A binder for this bacterial helix-turn-helix transcriptional regulator has to cover a long, largely helical surface where aromatic and aliphatic side chains lie among charged and polar ones. The chemical problem is to bury the greasy parts without stranding a charge. All structures and outcomes here come from a predictive model, and real binding may differ.

The target sequence is: MAIFQKLASGPIAVNELARQLPVSRPAVSQHLRVLKDAGLVTDMKEGTRRLYQLDPEGVARLRAHFDQMWTKALTAFKDAAEKPTTGEKHGQPSRTRTKRL

The starting binder is: SSDAEIVRILIRASRESEAAKEAIGSLFAFILPKAFVDSLLSLLDSMQDAYLKLSPPIREDLIELLEIAIVFAEAQGNDDKVRKLESYIKALQ

Co-folded model of the target and the binder:
């Protein structure tokens, strides 16, 4: 059971997370601290409790970061595959080193 | 940028305990496409030797994607994919 599915459903307190998940309360608190330090969850006070929820802006930034890295890699691959340098360069010390197949 | 630093923090945290690894793997499963690992492997497999021509900044980004994919695959218990991803990191370094 992923803690993120519970956080995505709305604000929830640490004790409620620990009751709903097969994990100890210290483990839940450790997860929330890592995620909060990374800007992926926020907390707010509600009376005597502290509620945690996903930070949609932080999640969106992380998704955009992954999408950007992916797009750069795909573009770089297309550029390398489409250049006239398919195969090996002929006769130069800078020729692409061909290893055992 | 601050987003790349966040990813680095998450990857480092995933190596510090099994509980952190599971939490961060669940995060990646939540925000990444389900086919992320397979898509990355398919891309790299289709490159054959072309990934050796990538510029250093692009190689760094690709290594970061591979590190993310390893955490994701580990959380899924897919040891074969972890080994293959690790071999690509070695080849790019």

The binder's first two helices lie against target residues including F4, H31, A38, R61 and F66, while its later helices cover the stretch from M69 to A80. Each design makes substitutions in the current lead, initially this starting binder, and is compared with it.

With F30V/L32Q/E64N, the modelled interaction gets weaker. Originally, binder F30 rests on target F4 and L54, L32 on target F66, and E64 hydrogen-bonds to target H65. The variant has no reliable pose, so there are no new contacts to read, though the loss of hydrophobic surface is a plausible cause.

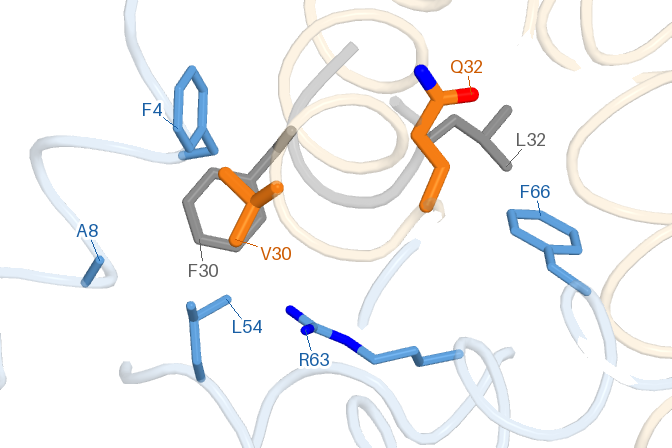
F30V and L32Q near target F4, L54 and F66, with old side chains gray, new ones orange and target residues blue. Throughout, dashed lines are the polar contacts of just the one model drawn; some don't hold up in repeat predictions, and the text doesn't count them.

F30Y/L32W/K53S is predicted to bind about as well as the start. The tyrosine keeps target F4 and trades L54 for V59, and the tryptophan takes over the leucine's contact with target F66, although binder F28 loses its own. Neither lysine nor serine at 53 holds the target steadily.

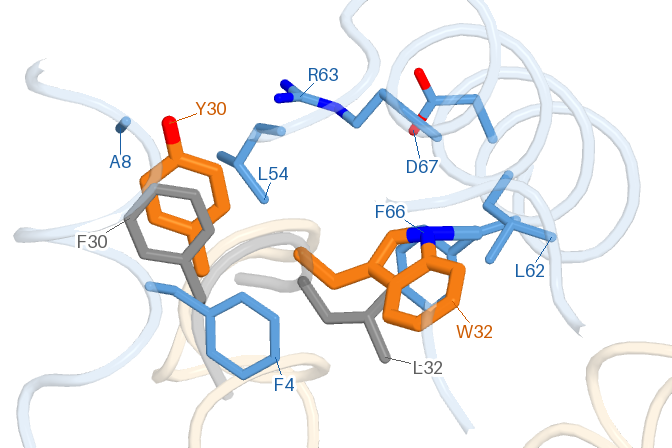
F30Y and L32W with target F4, L54, R63 and F66.

F30Y alone also leaves the modelled interaction essentially unchanged. The ring still meets target F4 and L54, adding A8 and a backbone hydrogen bond with R63, while binder D3 loses its salt bridge to target R61. The site seems to accept either aromatic.

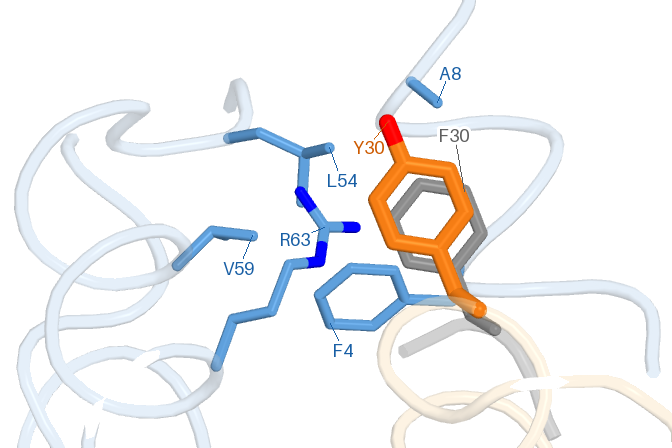
F30Y among target F4, A8, L54 and R63.

A4N/S39Y makes no appreciable difference to predicted binding. The asparagine hydrogen-bonds to target H65, which alanine only grazed, and the tyrosine lies against target W70 as the serine did. An added contact need not bring a gain, and the start remains the current lead.

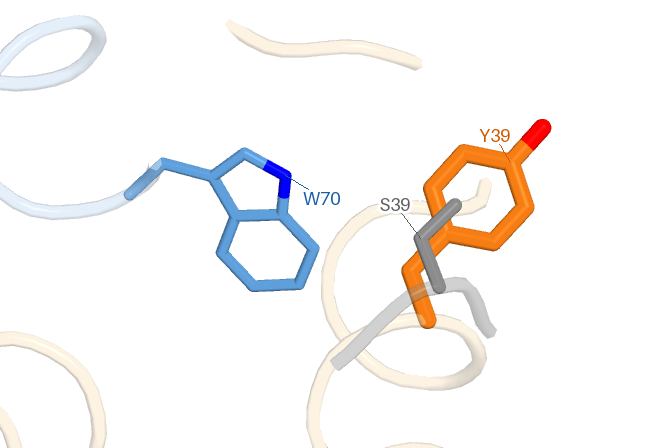
S39Y beside target W70.

D3E strengthens the modelled interaction and becomes the current lead. In the first helix, glutamate preserves the salt bridge to target R61 and the contact with H65, and now also packs against the arginine. Its extra methylene probably lets it pair the charge while burying more carbon. Farther away, binder L62 reaches target A73.

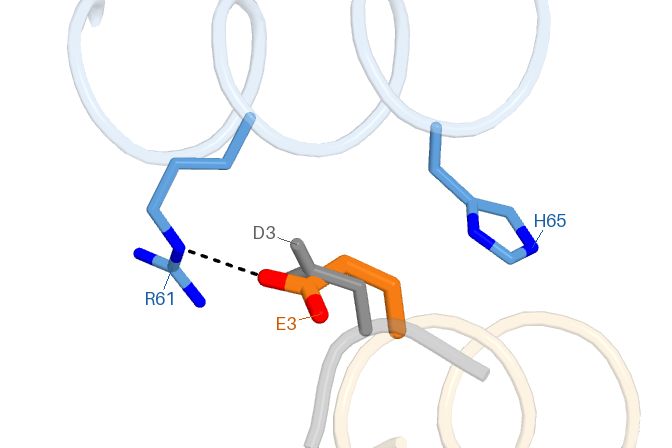
D3E with target R61 and H65.

Adding I9F/K53R gives a design predicted to bind better, and both substitutions are kept. Isoleucine 9 had no stable partner, whereas phenylalanine covers target D37 and A38. In the fourth helix, the lysine only brushed target E88, but arginine donates a hydrogen bond to the backbone of target A80. Either could account for the gain.

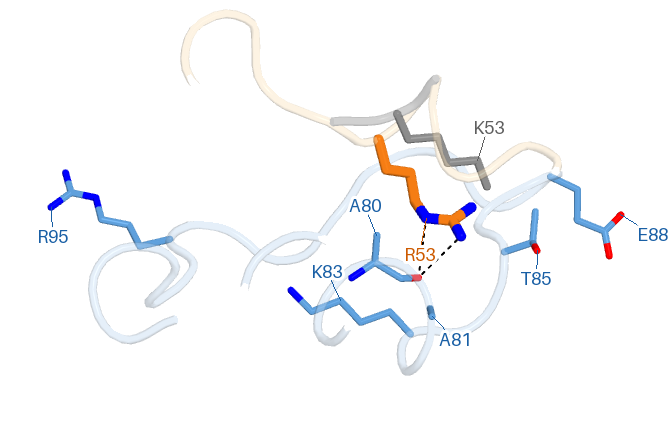
K53R near target A80, A81 and E88.

A4V/F36K/L54K is predicted to bind worse. Valine, like alanine, hardly reaches target H65. Lysine 36 stays against target W70 and forms a salt bridge with D67, but lysine 54 gives up the leucine's contact with target A76. The new ion pair may not repay the replacement of hydrophobic side chains with charges.

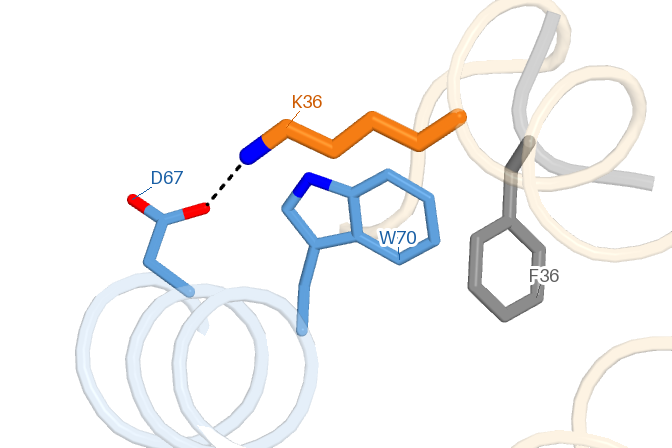
F36K with target D67 and W70, the old binder laid onto the new pose.

The modelled interaction weakens with L10F/A23E/F30L. Phenylalanine 10 moves from target A38 to L35 and L40, and glutamate 23 leaves target H31 to hydrogen-bond with the backbone of I3 and F4. Leucine 30 holds none of the ring's contacts, and binder F9 also lets go. Together these changes suggest that the binder has shifted into a less favorable seat.

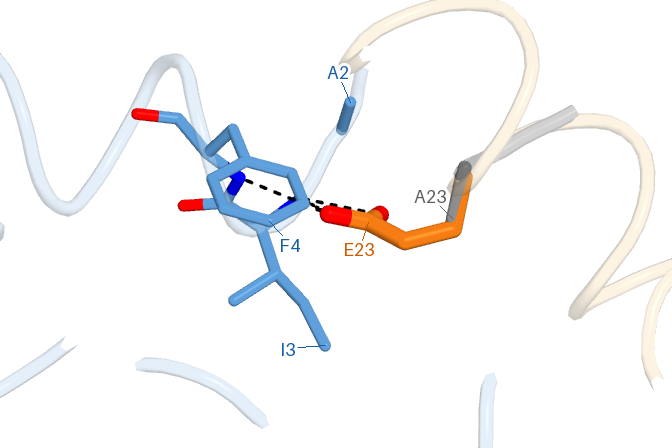
A23E near target A2, I3 and F4, the old binder laid onto the new pose.

For L32P/S39D/L65M, predicted binding is far worse. The replaced residues lay against target F66, W70 and M69, respectively, and the variant cannot be placed with confidence. Proline may distort the loop, and aspartate may be costly to bury beside the indole, but the three effects cannot be separated.

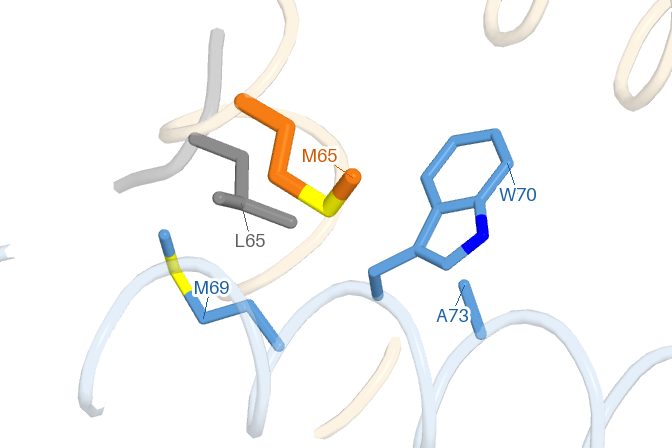
L65M near target M69, W70 and A73.

I24V/F30Y makes the modelled interaction stronger and is carried forward. Valine largely withdraws from target V34, while tyrosine keeps the phenylalanine's contacts with target F4, L54 and the R63 backbone. Binder A50 picks up target A80. These contacts do little to explain the gain, and since F30Y was neutral in an earlier background, it cannot simply take the credit.

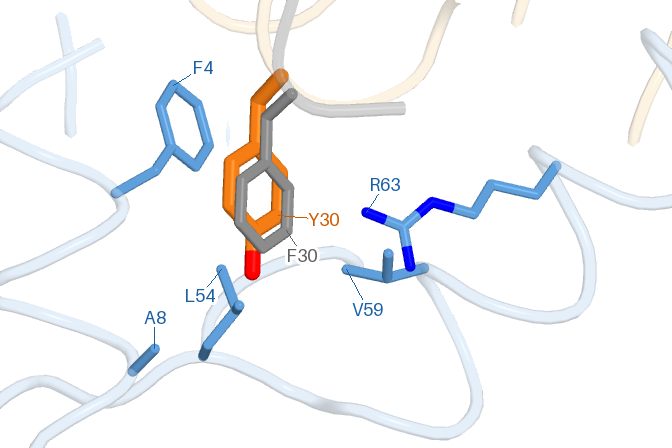
F30Y with target F4, L54, V59 and R63.

E3R is predicted to bind much worse. Arginine still lies along target R61 and H65, but the salt bridge is gone, as is the distant contact between binder A50 and target A80. A positive charge now sits beside R61, so repulsion is the likely cause.

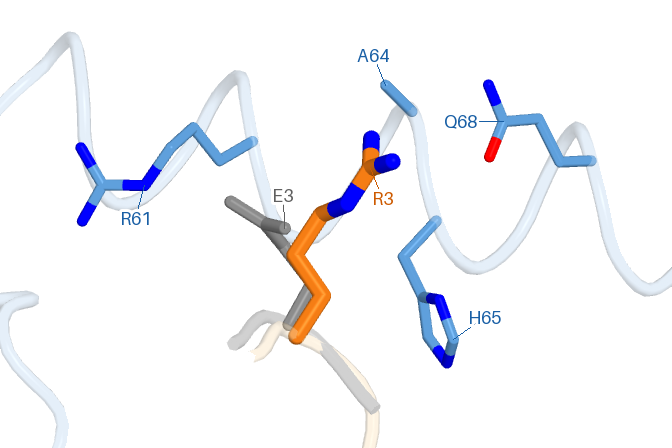
E3R beside target R61 and H65.

Under E3L/A4E/L40V, the modelled interaction gets weaker. Leucine 3 stays against target R61 and H65 without a salt bridge, and residue 4 remains marginal. Valine 40 scarcely reaches target W70, and binder L43 and L44, in the same helix, lose target L74 and F77. The cost could lie at either end of the interface.

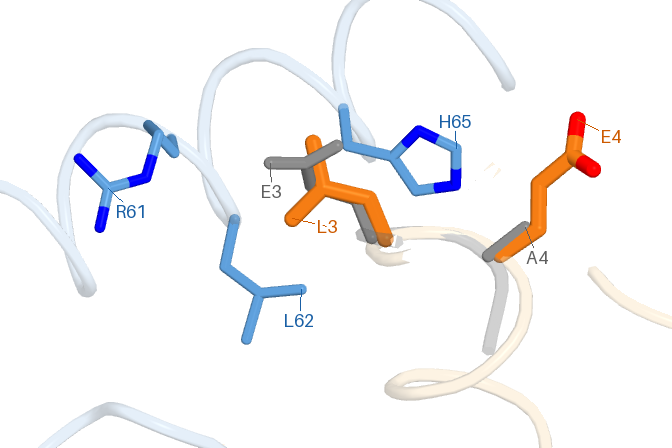
E3L and A4E near target R61, L62 and H65.

A20N/M47A/I58E is predicted to bind better and takes over as the current lead. In the second helix, asparagine hydrogen-bonds to target Q30, which alanine hardly touched. Alanine 47 retains target F77 but loses A81, and glutamate 58 retains target A76 but no longer packs against K72. Pairing amide with amide is an attractive explanation, though no design isolates it.

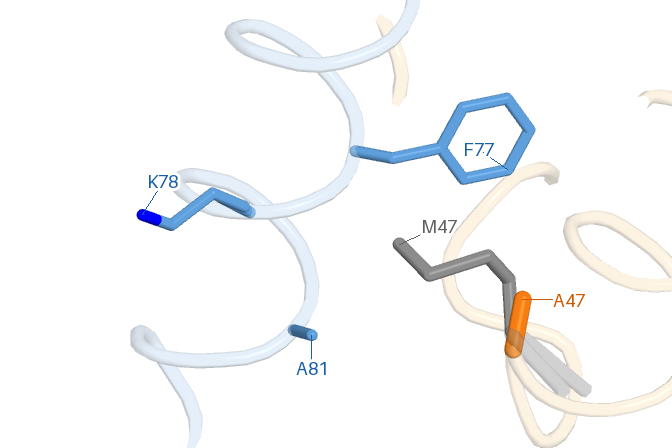
M47A near target F77 and A81.

E3L/A19T/L27A strengthens the modelled interaction, and all three are kept. Leucine 3 again forgoes the salt bridge, but this time reaches target L62 as well as R61 and H65. Threonine 19 adds target A27 to its contact with Q30. Alanine 27 keeps target F4 and releases L35 and L40, while binder I31 gains target L40 and binder Y30 gains V59. The smaller side chain may let the second helix settle differently. In this setting, the salt bridge appears dispensable.

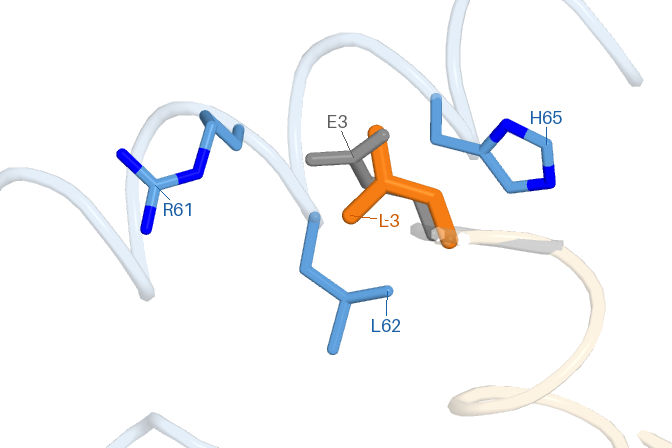
E3L against target R61, L62 and H65.

Predicted binding is worse with A4L/F9V/Y30S. Leucine 4 still only skims target H65, and valine 9 cannot hold target D37 and A38. Serine 30 keeps target F4 but loses M1, L54, V59 and the R63 backbone bond. Removing the two rings probably leaves these surfaces poorly covered.

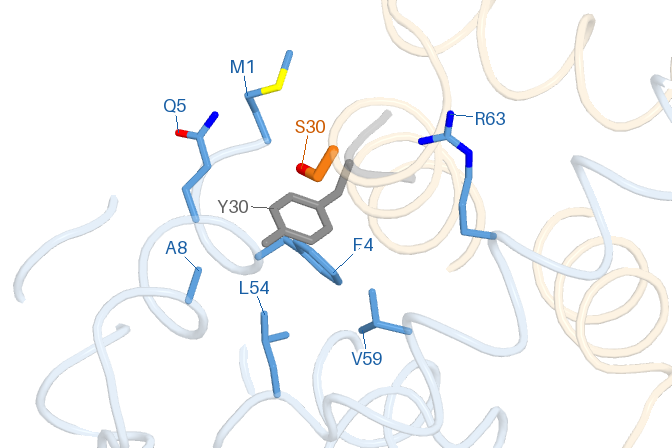
Y30S among target M1, F4, L54, V59 and R63.

N20Y/F36N/S39Q yields a weaker modelled interaction. Tyrosine 20 lies against target Q30 and V34 but gives up the hydrogen bond. Asparagine 36 still meets target W70, while glutamine 39 makes only glancing contact with it. Both the lost bond and the more polar surroundings of the indole may contribute.

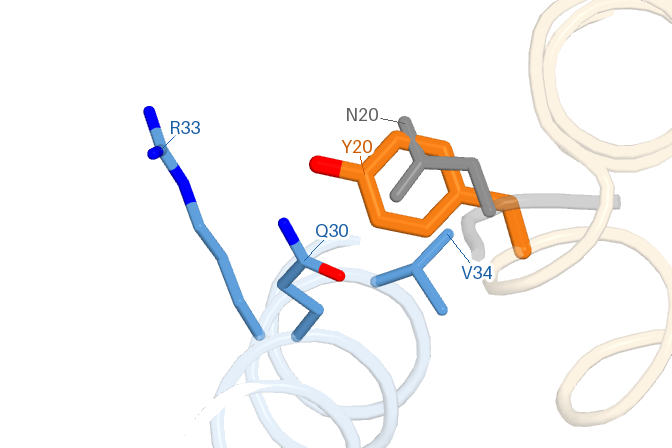
N20Y near target Q30, R33 and V34.

The best design overall is the lead that emerges from E3L/A19T/L27A. It is predicted to bind far better than the start, with a confidently modelled interface, and carries D3L/I9F/A19T/A20N/I24V/L27A/F30Y/M47A/K53R/I58E.

Its sequence is: SSLAEIVRFLIRASRESETNKEAVGSAFAYILPKAFVDSLLSLLDSAQDAYLRLSPPEREDLIELLEIAIVFAEAQGNDDKVRKLESYIKALQ

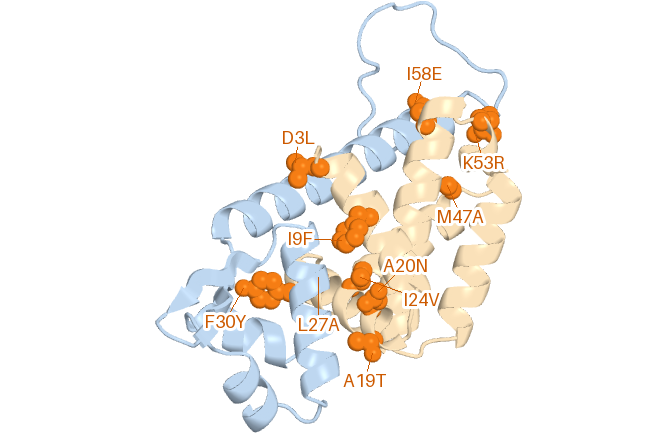
The final complex, with the target pale blue, the binder pale orange and side chains that differ from the start shown as orange spheres.

The predictions favor a broad hydrophobic face with a few well-placed polar groups. Binder position 30 suits phenylalanine or tyrosine against target F4 and L54, and position 9 suits a ring over target D37 and A38. Nonpolar residues at binder 28, 31 and 32 cover target F66, those at 36 and 40 cover W70, and those at 43, 44 and 47 cover L74 and F77. Alanine is enough at 27 and 47. The favored polar contacts are binder N20 with target Q30, binder R53 with the target A80 backbone, and binder D61 with target K72, although none is tested alone. Binder position 3 accepts glutamate or, with suitable accompanying substitutions, leucine.

The clearest thing to avoid is a positive charge facing target R61. Designs that remove the ring at binder 30, put polar residues at 32 or 36, shorten L40 or place lysine at 54 are also predicted to bind worse, though each of those changes comes with others that may share the blame.